The target was [ribosomal protein bS18]-alanine N-acetyltransferase.

Target sequence: MVQPHDAWTYQALVELLKQDSIRMLVVYEENNKKGGADNNKVIGYCLYQVIFEQAEILRIGTHPDYQRQSIASQLFATLNNELINNKVESLLLEVRADNAPALALYEQQAFAVIHTRKNYYQLPHQPSVDALILQRVYD

Starting minibinder sequence: EEKASEKEPVFTFKGKGGSGIYKARFVSLKDDKDNPKIRKFTKKSVKAIVKAMNSDDIYILNRDKFRRR

Predicted complex (target, then binder):
Amino acid sequence: MVQPHDAWTYQALVELLKQDSIRMLVVYEENNKKGGADNNKVIGYCLYQVIFEQAEILRIGTHPDYQRQSIASQLFATLNNELINNKVESLLLEVRADNAPALALYEQQAFAVIHTRKNYYQLPHQPSVDALILQRVYD
Amino acid sequence: EEKASEKEPVFTFKGKGGSGIYKARFVSLKDDKDNPKIRKFTKKSVKAIVKAMNSDDIYILNRDKFRRR
């Protein structure tokens, strides 16, 4: 199901990033071809917040043409190393219960459901959808 | 206990049509001299990130915590 998404603005992202607790991890495709190849292409990103020993993913996305190549898994590997180095003890995220591909990825990344907000997403003329709160604990 | 001055990760993958080099970078609005892995945003890099966040080509894996507009 393709949903229209809210447009992000330059100002909205800059305002978030003014907070010292907000970090962003970006994956670029490096273009080394000369004579016309343009800027490096963003193929994945993770916007997250760290407060003391807890981190939360605010938004994570990957280019679908690169999904078979485990860009999301590589994003998590990089993020996990950084969080562990910063003494973070857990990583949280919130996901729609009907997002099966994301849930499969999060299970593979050692997340567990810790809370369900029943009927959190209420859409006109559609069944409500639960929000799941997932947590990965770092040992 | 290591004081991390870690180098940026480099991903290499092969896909249909060849392989490329992919880099993961930590980015913030300010330089952080105590964490050299964090790079200051430029206006160009923020615009590229916003373009990616608005792109129909990017698959979103979670619900945003930000307010919808």

All structures and binding effects described here came from computation rather than measurement.

In the first trial, Lys43Trp in the binder's helix was predicted to leave the stability of the complex about unchanged. Both lysine and tryptophan lay against target Tyr10, so the larger aromatic side chain found no additional partner. The starting design remained the running best.

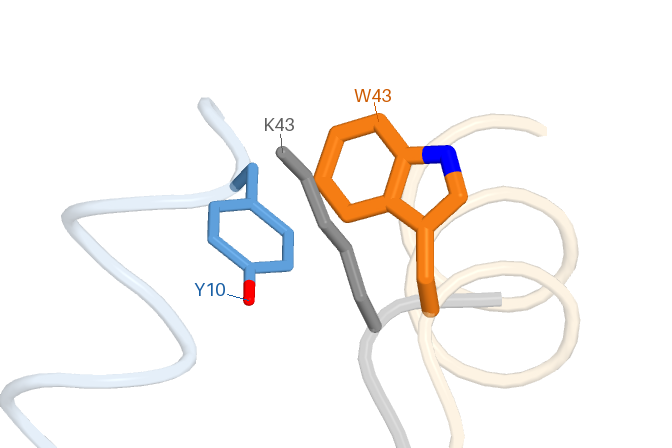
Lys43Trp beside target Tyr10, with the old side chain in gray, the new one in orange and the target in blue. Dashes in these pictures mark polar contacts in a single prediction; some don't hold up in repeat predictions, and the text doesn't count them.

Ile58Ser, in the binder's long C-terminal loop, had no appreciable effect on predicted stability. Isoleucine had touched target Ile43, Tyr45, Gly61, Thr62 and His63, whereas the small, polar serine made no lasting contact. The contacts did not explain why this loss was tolerated.

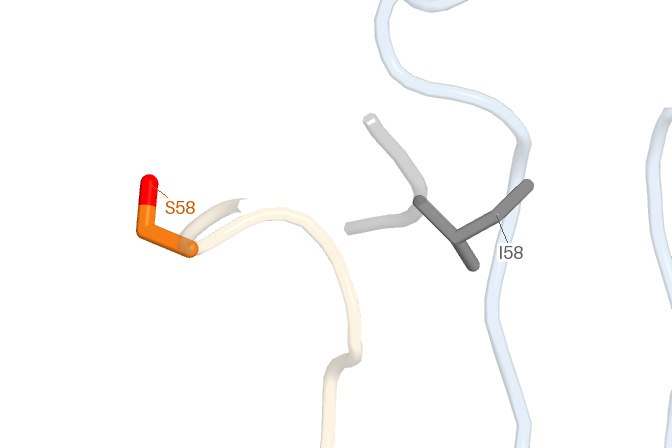
Ile58Ser, with the old binder overlaid on the new pose and no target residue near enough to draw.

The third trial placed Ala24Leu in the binder's second strand and was predicted to be neutral. Alanine had only grazed the target, while leucine reached target Leu25, Val27, Gln74, Leu75 and Thr78. This largely nonpolar patch accommodated the bulk, but packing lost at binder Lys43 and Asp64 may have offset any benefit.

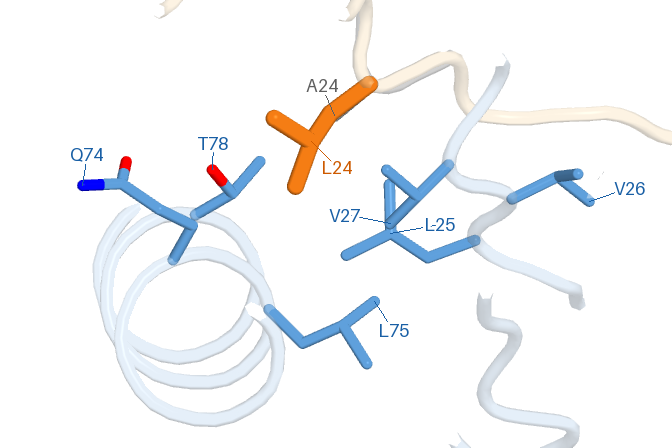
Ala24Leu among target Leu25, Val26, Val27, Gln74, Leu75 and Thr78.

Glu6Thr+Arg69Lys, which altered loops at opposite ends of the binder, was predicted neither to stabilize nor to destabilize the complex. Neither position engaged the target consistently before or after mutation, which probably accounted for the indifference.

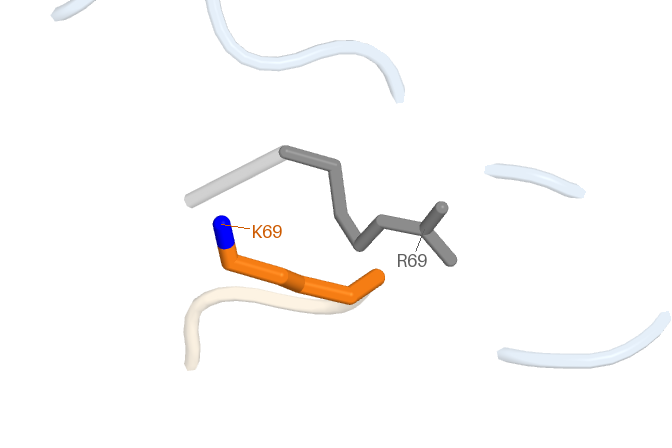
Arg69Lys, with the old binder overlaid on the new pose and no target residue within drawing range.

With Ile21Val+Leu61Phe, predicted stability stayed close to that of the running best. In the second strand, valine kept isoleucine's backbone hydrogen bond to target Glu30. In the C-terminal loop, phenylalanine retained leucine's contacts with target Ile60 and Ala102 and added Thr62, Ala72 and Leu105. There appeared to be room for a ring, although neither mutation was tested alone.

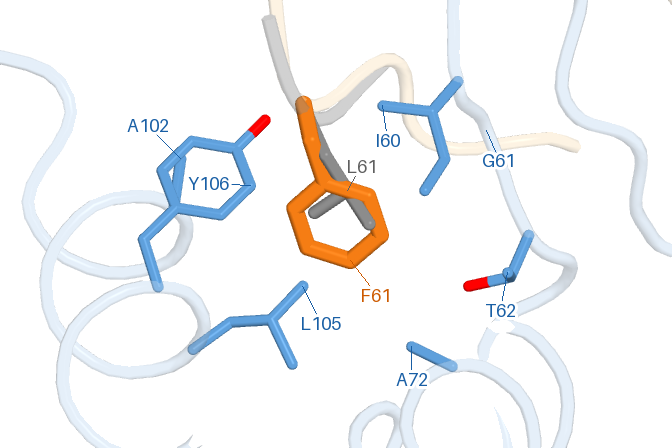
Leu61Phe among target Ile60, Thr62, Ala72, Ala102, Leu105 and Tyr106.

The sixth trial, Asp32Glu in the loop after the second strand, made little difference to the modelled stability. Aspartate had no regular partner, and the longer glutamate formed a salt bridge with target Arg23. Such pairs often barely repay the cost of stripping water from their charges, which may have applied here.

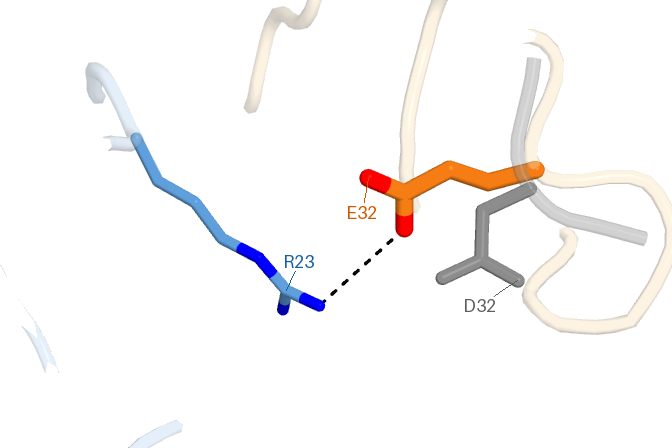
Asp32Glu beside target Arg23.

Ile58Asn returned to the C-terminal loop and was predicted to give a complex about as stable as the running best. Asparagine exchanged isoleucine's broad packing for a contact with target Pro64, and neighbouring backbone hydrogen bonds to target Thr62 and Ile60 disappeared. Together with the serine variant, this suggested that binder position 58 did not require a hydrophobic side chain.

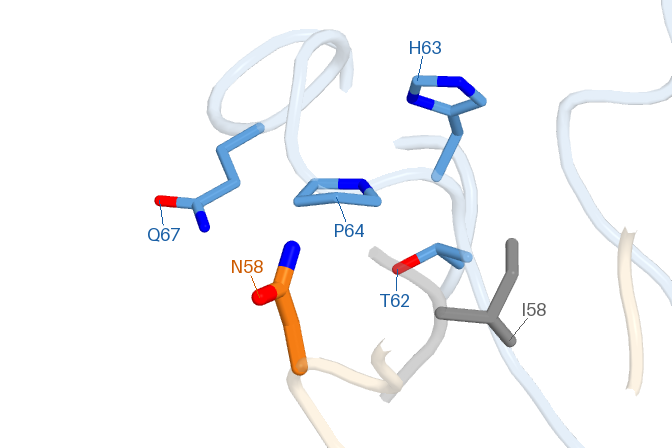
Ile58Asn near target Thr62, His63, Pro64 and Gln67, with the old binder overlaid on the new pose.

At the adjacent position, Tyr59Trp produced no clear shift in predicted stability. The backbone hydrogen bond to target Thr62 survived, while tyrosine's hydrogen bond to target Asn99 gave way to packing against target Pro64 and Pro101. Aromatic rings pair well with proline, so the exchange may have been roughly even.

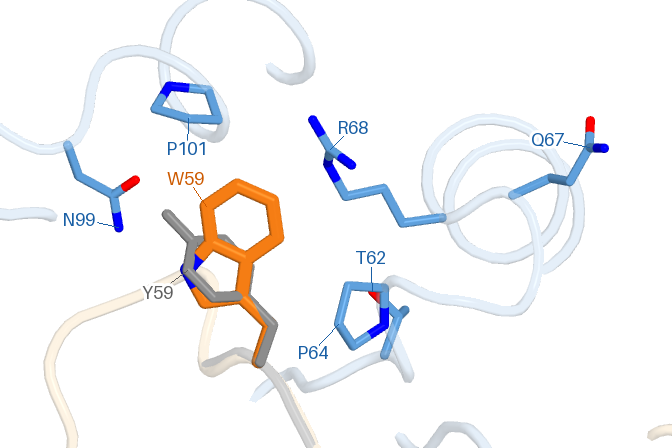
Tyr59Trp near target Thr62, Pro64, Asn99 and Pro101.

In the ninth trial, Phe11Asn in the binder's first strand was predicted to stabilize the complex. Phenylalanine had simply rested against target Gln74. Asparagine hydrogen-bonded to both Gln74 and Thr78 on that target helix and also packed against Thr78. An amide, able to donate and accept hydrogen bonds, probably suited these polar residues better than a phenyl ring. This variant became the running best.

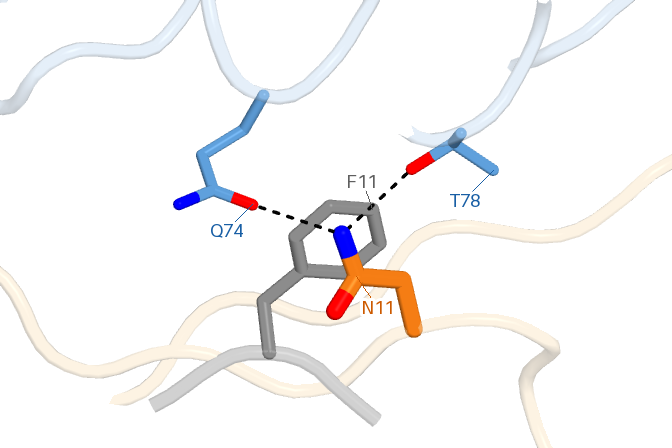
Phe11Asn beside target Gln74 and Thr78, with the old binder overlaid on the new pose.

On that background, Thr42Ile, just before the binder's helix, was computed to be neutral. Threonine had hydrogen-bonded to target Asp38, whereas isoleucine lacked the hydroxyl and found no steady partner. Either the bond contributed little or nearby adjustments, such as binder Phe41 moving from target Leu17 to Tyr28, compensated.

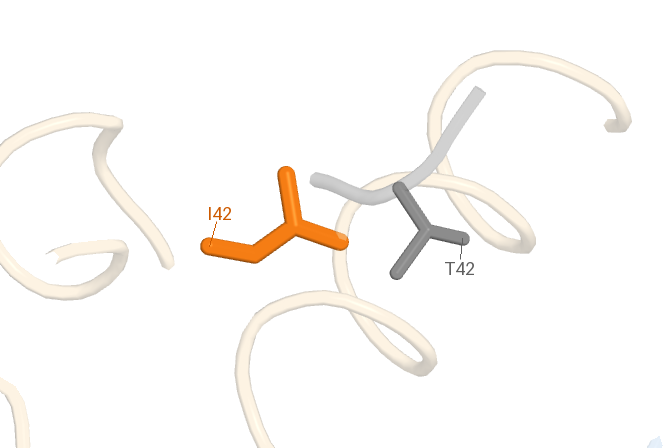
Thr42Ile, with the old binder overlaid on the new pose and no target residue close enough to show.

Ala24Arg+Phe26Val, both in the second strand, was predicted to destabilize the complex severely. Where alanine had made only glancing contact, arginine pressed against target Val27, Ile43, Ile71 and Gln74 and hydrogen-bonded to Ser70. Valine kept phenylalanine's contacts with target Leu25 and Thr78 but lost Tyr48 and Glu82. The pose shifted, with the strand pairing slipping by two residues, and binder Asn11 lost its bond to target Gln74. A charge in a largely nonpolar patch, the missing ring, or both could have been responsible. The pair was not retained.

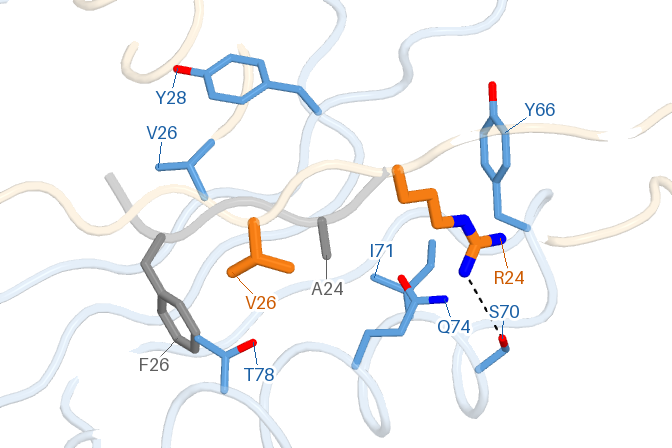
Ala24Arg+Phe26Val near target Ser70, Ile71, Gln74 and Thr78, with the old binder overlaid on the new pose.

The twelfth trial, Phe26Met, left predicted stability essentially where it had been. Methionine preserved the packing against target Leu25, Tyr48 and Glu82 and traded Thr78 for Arg23. An aromatic ring therefore seemed dispensable at this strand position when a long hydrophobic side chain took its place.

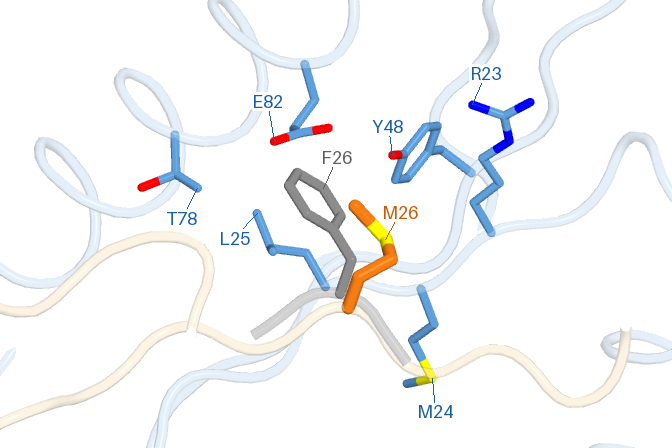
Phe26Met among target Arg23, Leu25, Tyr48, Thr78 and Glu82.

For Arg63Met in the C-terminal loop, the prediction was a destabilized complex. In the running best, arginine had only brushed target Gln3 and Arg59. Methionine formed a backbone hydrogen bond with target Glu94 and packed against Glu94, Val95, Tyr120 and Tyr121. However, the pose moved and the second strand changed register, with binder Lys23 replacing Ile21 opposite target Glu30. That rearrangement may have outweighed the local gains, although the contacts did not show how so distant a mutation could cause it. Arginine was kept.

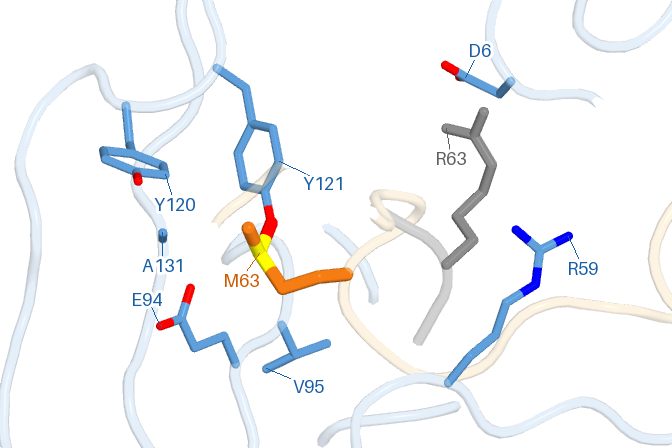
Arg63Met near target Arg59, Glu94, Val95, Tyr120 and Tyr121.

Arg25Tyr+Ser45Glu, in the second strand and the helix respectively, was predicted to stabilize the complex. Like arginine, tyrosine made a backbone hydrogen bond with target Val26 and lay against target Tyr28. Binder position 45 stayed peripheral, grazing target Asp38 as serine and Tyr28 as glutamate. Aromatic packing, tyrosine's preference for strands or glutamate's for helices might have helped, but the contacts offered no clear explanation and neither mutation was isolated. Both joined Phe11Asn in the running best.

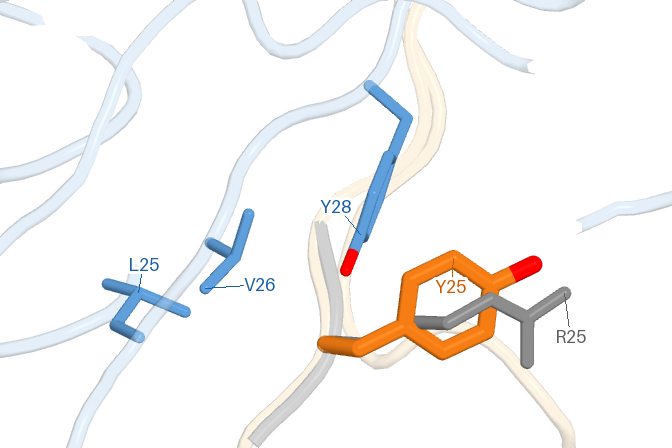
Arg25Tyr beside target Leu25, Val26 and Tyr28.

In the fifteenth trial, Ile60Leu in the C-terminal loop roughly matched the new running best in predicted stability. Isoleucine had lacked a persistent contact, whereas leucine leaned on target Arg59. Changing the branching of an equally sized hydrophobic side chain apparently mattered little.

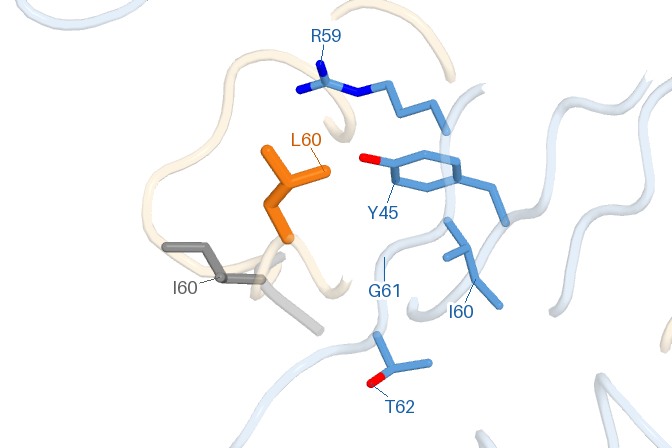
Ile60Leu near target Tyr45, Arg59, Ile60, Gly61 and Thr62.

No meaningful change in stability was predicted for the helix mutation Lys44Tyr. Lysine had lain against target Asp38, and tyrosine made no sustained contact. As with Thr42Ile, giving up an interaction with this target loop residue seemed to cost little.

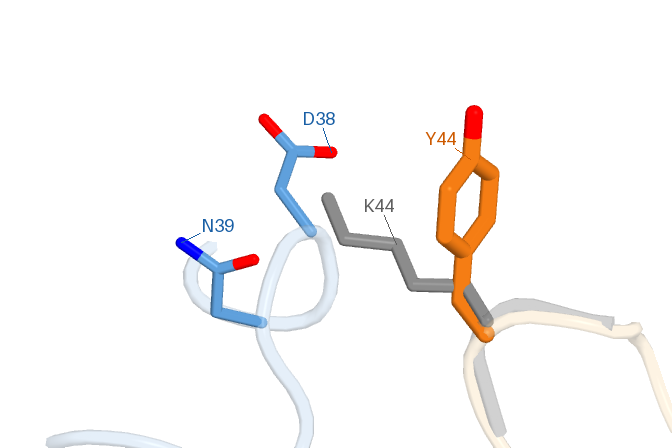
Lys44Tyr near target Asp38 and Asn39.

Arg68Asn, close to the binder's C-terminus, was likewise predicted to be neutral. Arginine had no settled partner, while asparagine touched target Tyr121. Chain ends tend to be mobile, which may have limited the value of that contact.

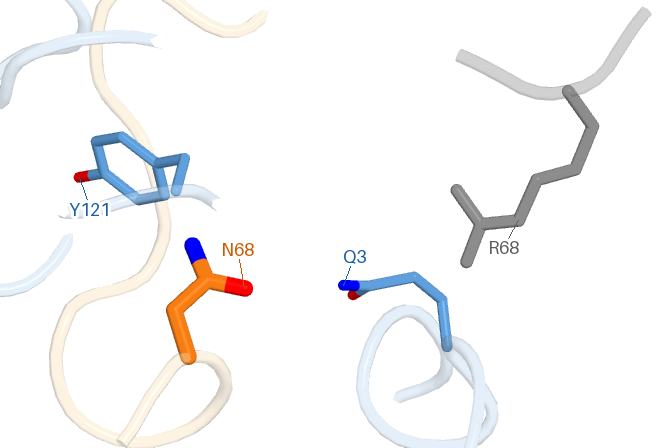
Arg68Asn near target Gln3 and Tyr121, with the old binder overlaid on the new pose.

After Tyr22Phe in the second strand, the modelled complex was about as stable as before. Phenylalanine maintained tyrosine's packing against target Glu29, Ile43, Tyr66 and Ile71 and added Gln69. The ring appeared to supply the interaction, with little need for the hydroxyl.

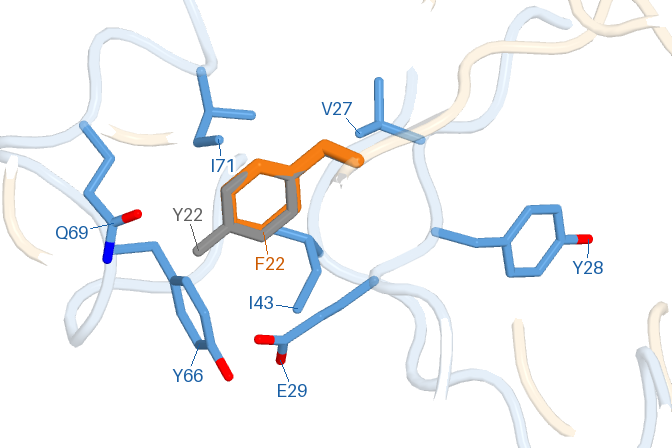
Tyr22Phe among target Glu29, Ile43, Tyr66, Gln69 and Ile71.

Phe41Met, in the loop leading into the helix, was predicted to stabilize the complex. Phenylalanine had packed against target Leu17, which methionine only skimmed. Elsewhere, binder Val27 gained packing against target Val26, while binder Met53 lost contact with target Leu13. The more flexible side chain may have let the second strand settle, but the contacts alone did not account for the gain. The mutation was carried into the running best.

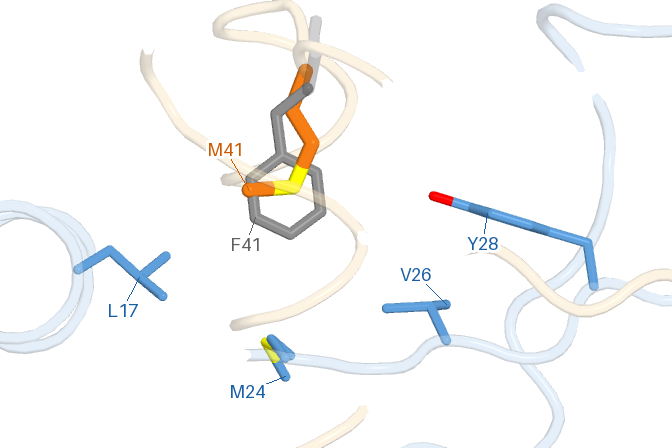
Phe41Met near target Leu17, Met24, Val26 and Tyr28.

The best design overall carried Phe11Asn+Arg25Tyr+Phe41Met+Ser45Glu and was predicted to form a far more stable complex than the starting design, with a confidently modelled interface.

Final sequence: EEKASEKEPVNTFKGKGGSGIYKAYFVSLKDDKDNPKIRKMTKKEVKAIVKAMNSDDIYILNRDKFRRR

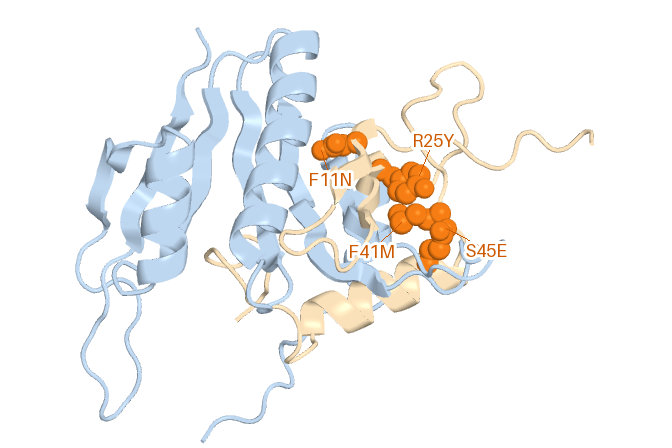
The whole final complex, with the target in pale blue, the binder in pale orange and side chains that differ from the start as orange spheres.

Taken together, the predictions favored a binder whose second strand paired in register, with the backbones of positions 21, 23, 25 and 27 bonded to target Glu30, Tyr28, Val26 and Met24. Along that strand, either tyrosine or phenylalanine served at 22, and either phenylalanine or methionine at 26. The binder's helix presented hydrophobic Val46, Ile49, Val50 and Met53 to the surface around target Trp8, Tyr10 and Leu13. Its C-terminal loop added backbone hydrogen bonds and charge pairs, linking binder Arg63, Asp64, Lys65 and Arg67 to target Glu94, Arg59, Glu56 and Asp6, although of these helix and loop residues only Arg63 was varied.

Within that framework, the predictions favored asparagine at binder position 11, facing target Gln74 and Thr78, methionine over phenylalanine at 41, and Tyr25 together with Glu45. They disfavored Arg63Met and Ala24Arg+Phe26Val, both of which came with a slipped strand. Additional packing or a new salt bridge was not in itself enough to raise predicted stability.